Reading the interface between a minibinder and an N-acetyltransferase

The starting design is a 77-residue minibinder that lays its third helix and a long loop against an N-acetyltransferase from Enterococcaceae. No binding was measured; the structures and outcomes here are all computed predictions.

Target sequence: MIRPIKREDLATIAEINAIELGYSVPGEVVEKQFNTVISDSNHIVLVYVDDMNQEVLGYVHAEKYNTLYSDELLNVLGLAVTTKAHHRGIGKQLMQALEDKARARGIWSIRLNSGEERHEAHRFYEHIGYVSPKKQKKYFKDLRNKL

Starting design: MREYSARERHFLDGVRFFRESGFSDLVIAKLYEAFFEGEGPIDLRGLLPYLSPEEREALRQYFREQFLRYLAERARQ

Along the binder's third helix, F63 and F67 rest on a largely nonpolar target surface, while R60, R64 and R74 pair with target glutamates. In the binder's loop, I42 and L44 form backbone hydrogen bonds with the target's S24 and G22. Each variant changes the binder and is compared with the current lead, initially this design.

How does A58Q/Y70W stack up against the current lead on binding?

Prediction: Behind it. In the third helix, A58 has no stable target contact, while Y70 lies against the target's G27, E28 and E31 and hydrogen-bonds to E31. Tryptophan is larger and lacks tyrosine's hydroxyl, but the variant has no reliable placement, so its contacts cannot be read or either change blamed.

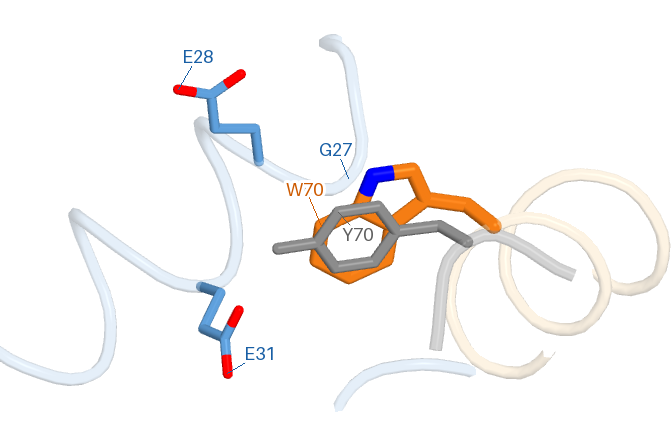
Y70W beside the target's G27, E28 and E31, with the old side chain gray, the new one orange and target residues blue. Dashes in these pictures mark polar contacts in a single prediction; only those that persist from model to model count as bonds in the text.

Where should I42L/L48V rank against the current lead?

Prediction: Below it. The binder's loop residues I42 and L48 touch the target's S24 and I19, respectively. Both replacements stay hydrophobic, yet the complex becomes uncertain. Side-chain shape may matter here, though the two effects cannot be separated.

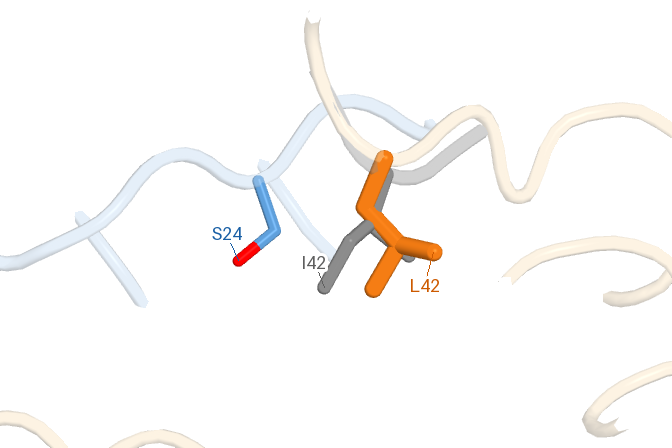
I42L beside the target's S24.

What is R45I/L48V likely to do to binding?

Prediction: Diminish it. The binder's R45, also in the loop, hydrogen-bonds to the target's Y23 and forms a salt bridge with E117, despite the positive R118 nearby. Isoleucine can do neither, and valine shortens the side chain facing the target's I19. No dependable pose emerges to show which matters.

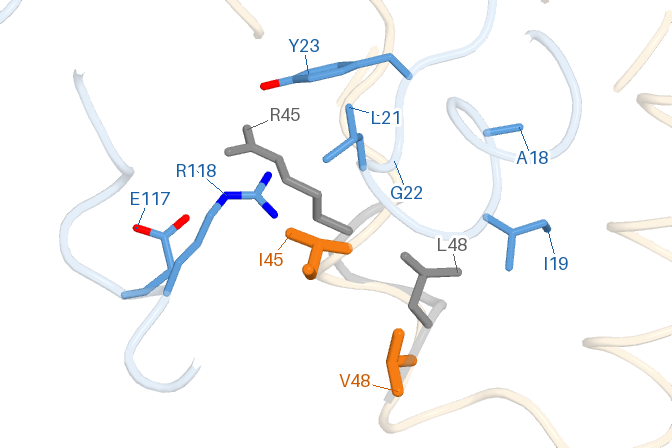
R45I/L48V with the target's I19, Y23, E117 and R118.

What is the effect of Y70W alone on binding?

Prediction: Negative. The binder again has no trustworthy placement, so this change suffices to set back the starting design. Losing tyrosine's hydrogen bond to the target's E31 or adding bulk may be costly in this setting.

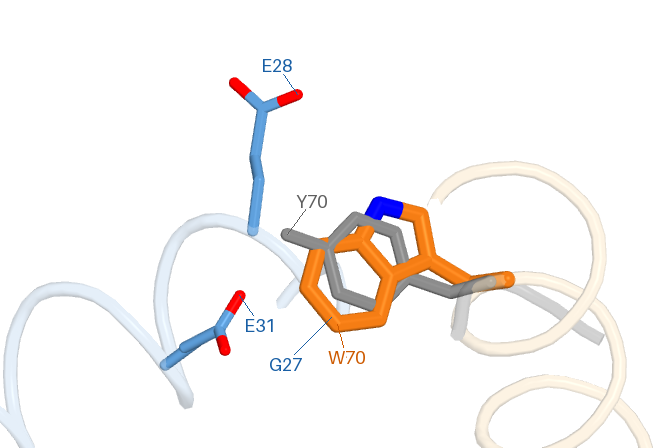
Y70W near the target's G27, E28 and E31.

Would F63I/R74K hurt the binder's grip?

Prediction: No, it would improve it greatly. In the third helix, F63 touches the target's A18 and S24, whereas I63 settles against A14, E15 and I19. K74 keeps the salt bridge to the target's E31 and also packs against it.

The binder's first helix joins in, with A6 meeting the target's E28, and H10 touching V25 and hydrogen-bonding to S24. The binder's I42 loses its packing on S24, and R45 its hydrogen bond to Y23. The smaller isoleucine may let the binder seat differently, but neither change is tested alone. This variant becomes the current lead.

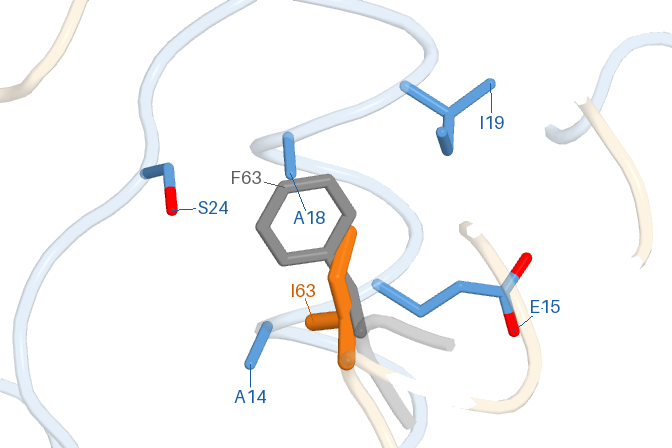
F63I among the target's A14, E15, A18, I19 and S24.

Is E37A a favourable change for binding?

Prediction: Yes, favourable. Neither glutamate nor alanine at this second-helix position makes a lasting target contact, so the contacts do not explain the gain. Alanine may stabilise the helix, or shedding a negative charge may suit an acidic target surface. E37A joins F63I/R74K in the current lead.

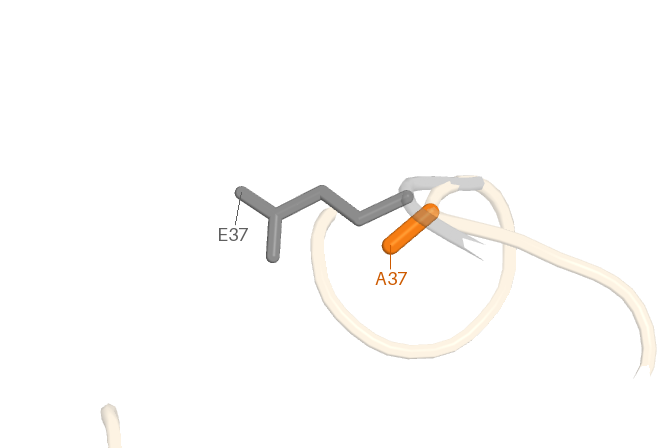
E37A, with no target residue close enough to be drawn.

How does E39M/R45K compare with the current lead on binding?

Prediction: Far behind it. The binder's loop residues E39 and R45 form salt bridges with the target's R144 and E117, respectively. Methionine removes one charge, while lysine keeps the other with less reach. The pose is too uncertain to tell which does the damage.

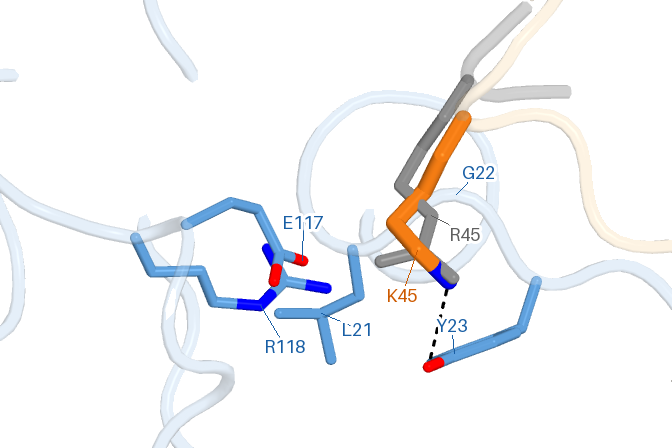
R45K near the target's Y23, E117 and R118.

How should I42V be ranked against the current lead?

Prediction: Far below it. Valine keeps the backbone hydrogen bond to the target's S24 and adds packing there, and the binder's R45 regains Y23. However, the binder's A6 loses the target's P26, and H10 loses S24 and V25. Trimming this loop side chain seems to trade away the first helix's hold.

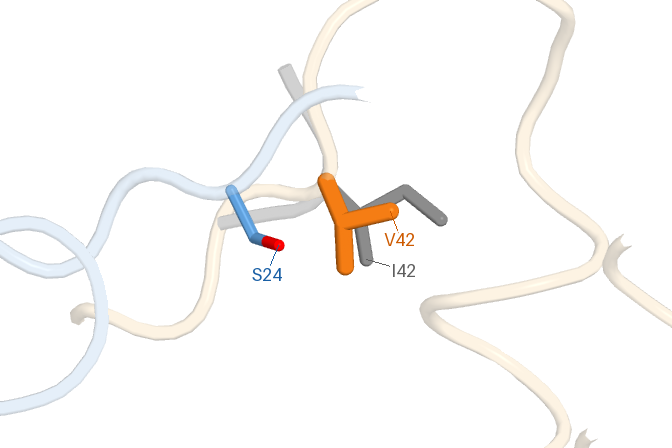
I42V next to the target's S24.

What is R7K likely to do to the binder's hold?

Prediction: Diminish it sharply. R7, in the first helix, only grazes the target's P26, and lysine makes no consistent contact. The binder's A6 and H10 lose the same contacts as with I42V, while I42 and R45 regain S24 and Y23. Arginine may help position the helix in a way its slight contact does not reveal.

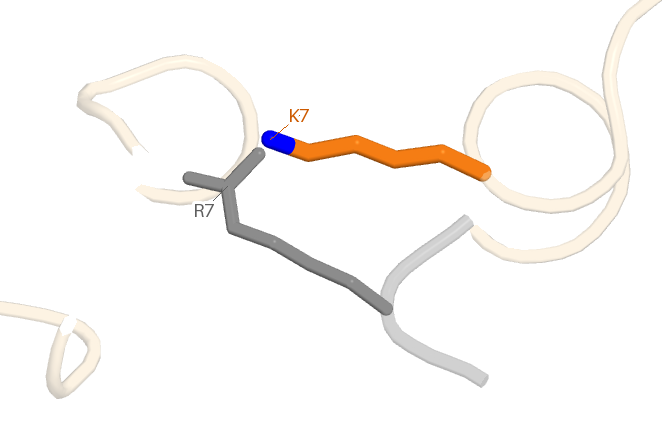
R7K, with the old binder laid onto the new pose and no target residue close enough to be drawn.

What is the effect of F11L/F67Y on binding?

Prediction: Strongly negative. Position 11, in the first helix, has no stable target contact before or after. Y67 keeps phenylalanine's packing on the target's L10, A11, G27 and V30. Elsewhere, the binder's A6 loses P26, L44 loses S24 and R60 loses its salt bridge to E20, although R45 regains Y23. Altered packing within the binder is one possible cause.

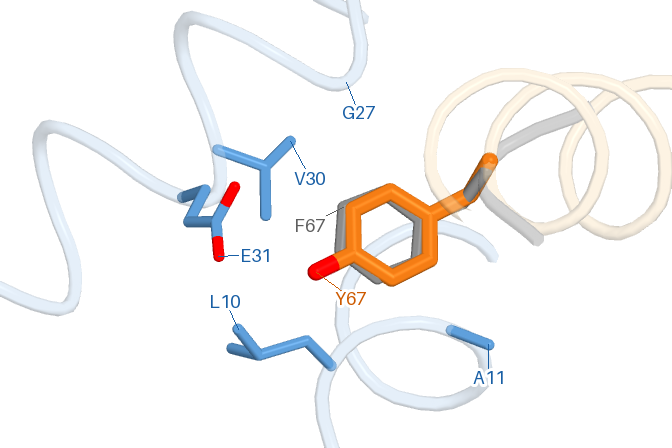
F67Y against the target's L10, A11, G27 and V30.

Would E39V weaken the binder's grip?

Prediction: No, binding should hold about steady. Valine gives up the salt bridge to the target's R144 but still packs against that residue, suggesting that the charge pair adds little. The current lead keeps E39.

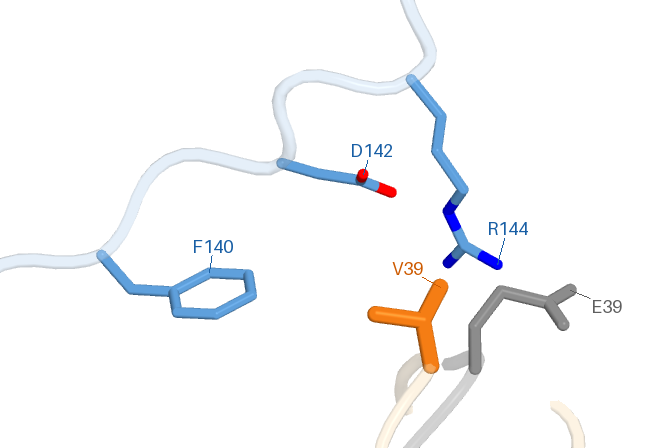
E39V near the target's F140, D142 and R144.

Could you say whether L12Q favours binding?

Prediction: No, it is highly unfavourable. Neither residue at this first-helix position keeps contact with the target. Yet the binder's A6 and H10 again lose their hold on the target's S24 to P26 stretch, while I42 and R45 regain their earlier contacts. A polar glutamine may disturb hydrophobic packing that supports the helix.

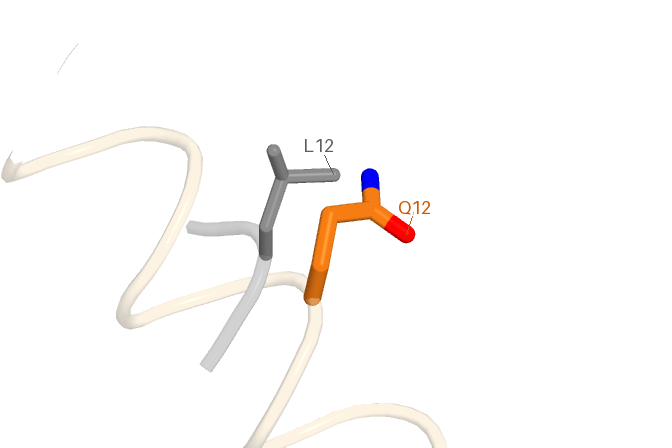
L12Q, with the old binder laid onto the new pose and no target residue near enough to be drawn.

How does E39W/R60M stack up against the current lead?

Prediction: Far behind it, with no reliable pose. The binder's R60 packs against the target's E15 and I19, forms salt bridges with E15 and E20, and hydrogen-bonds to T82. Methionine cannot replace that polar network, although a bulky tryptophan in place of the glutamate facing the target's R144 may also contribute.

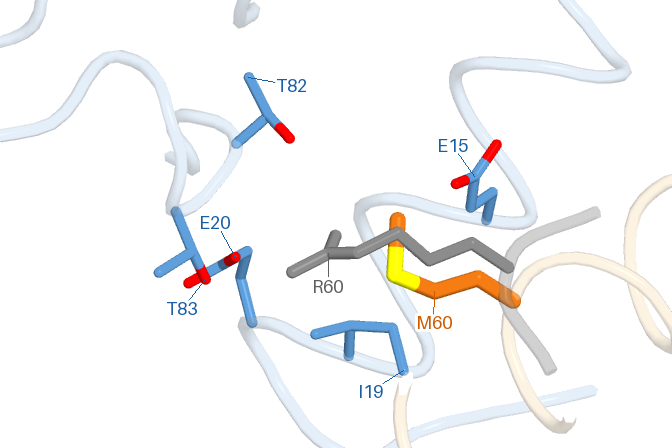
R60M among the target's E15, I19, E20 and T82.

Where does F67Y/Y70W rank against the current lead?

Prediction: About level with it. Both rings keep their packing partners. W70 loses the hydrogen bond to the target's E31, while the binder's R64 gains a salt bridge to E55. Since Y70W sets back the starting design, its cost appears to depend on the surrounding sequence. Tolerance of Y67 here also casts suspicion on F11L in the earlier pair, without proving it responsible. Neither change is kept.

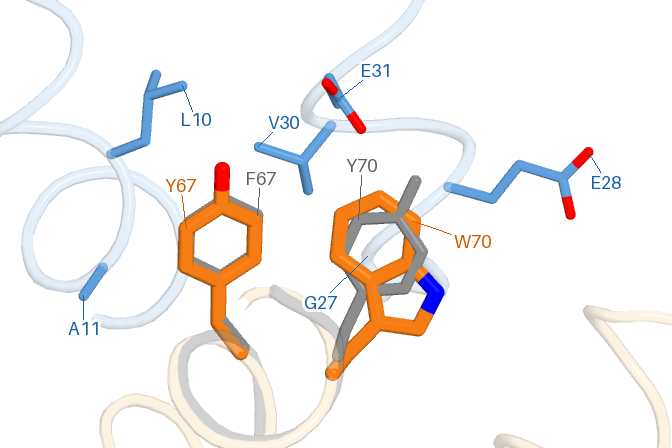
F67Y/Y70W along the target's L10, A11, G27, E28, V30 and E31.

What is R45W/R64K likely to do to binding?

Prediction: Diminish it greatly. W45 packs against the target's L21, E117 and R118 but loses the salt bridge to E117. In the third helix, K64 still touches the target's E15 but loses arginine's salt bridge to it and its packing on A11. The added aromatic contact apparently cannot compensate, though the loss cannot be assigned to either change.

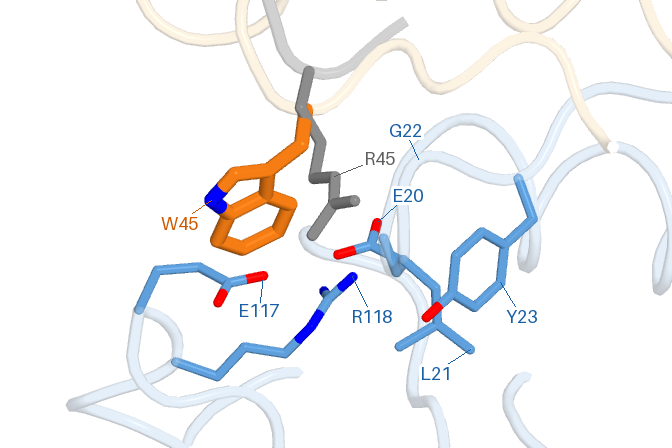
R45W beside the target's L21, E117 and R118.

How does R60I affect binding?

Prediction: Negatively. Isoleucine preserves packing on the target's E15 and I19 but loses the salt bridges to E15 and E20 and the hydrogen bond to T82. The binder's L44 also loses the target's A18 and G22, including the backbone hydrogen bond. New contacts from the binder's D43 and R45 to G22, and R56 to T83, seem insufficient. This acidic site appears to need more than nonpolar packing.

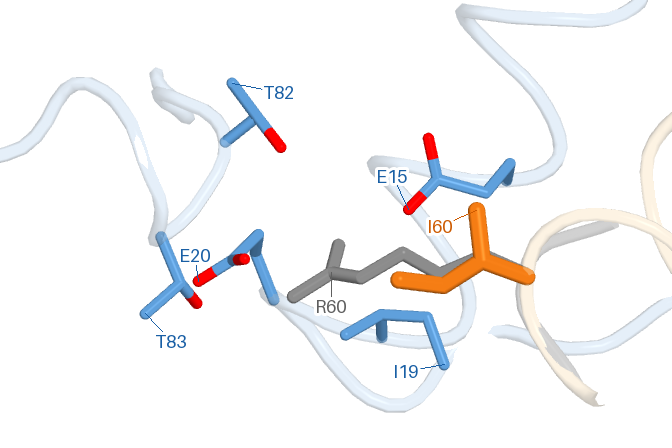
R60I facing the target's E15, I19, E20 and T82.

The best design overall is E37A/F63I/R74K, with a confidently modelled interface and predicted binding far better than that of the starting design.

Final design: MREYSARERHFLDGVRFFRESGFSDLVIAKLYEAFFAGEGPIDLRGLLPYLSPEEREALRQYIREQFLRYLAEKARQ

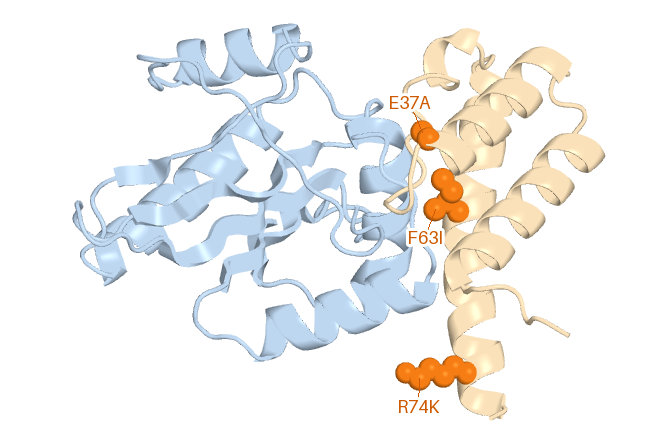
The whole final complex, with the target pale blue, the binder pale orange and the side chains that differ from the start as orange spheres.

The predictions favour a binder that covers the target's nonpolar surface and meets the glutamates around it with positive charge. In the third helix, that means a compact hydrophobic residue at 63, aromatic rings at 67 and 70, and arginine at 60 facing the target's E15 and E20. The best design also uses R45, R64 and K74 for the target's E117, E15 and E31, though none of these positions is tested alone. Its loop keeps I42 and L44 backbone-bonded to the target's S24 and G22, and L48 against I19. Binder position 39 tolerates valine, and 37 prefers alanine to glutamate.

The predictions also favour keeping the binder's A6 and H10 against the target's S24 to P26 stretch. They argue against removing the charge at binder position 60, shortening I42, or replacing R7 with lysine or L12 with glutamine. Even a conservative change, or one that never touches the target, can carry a large predicted cost.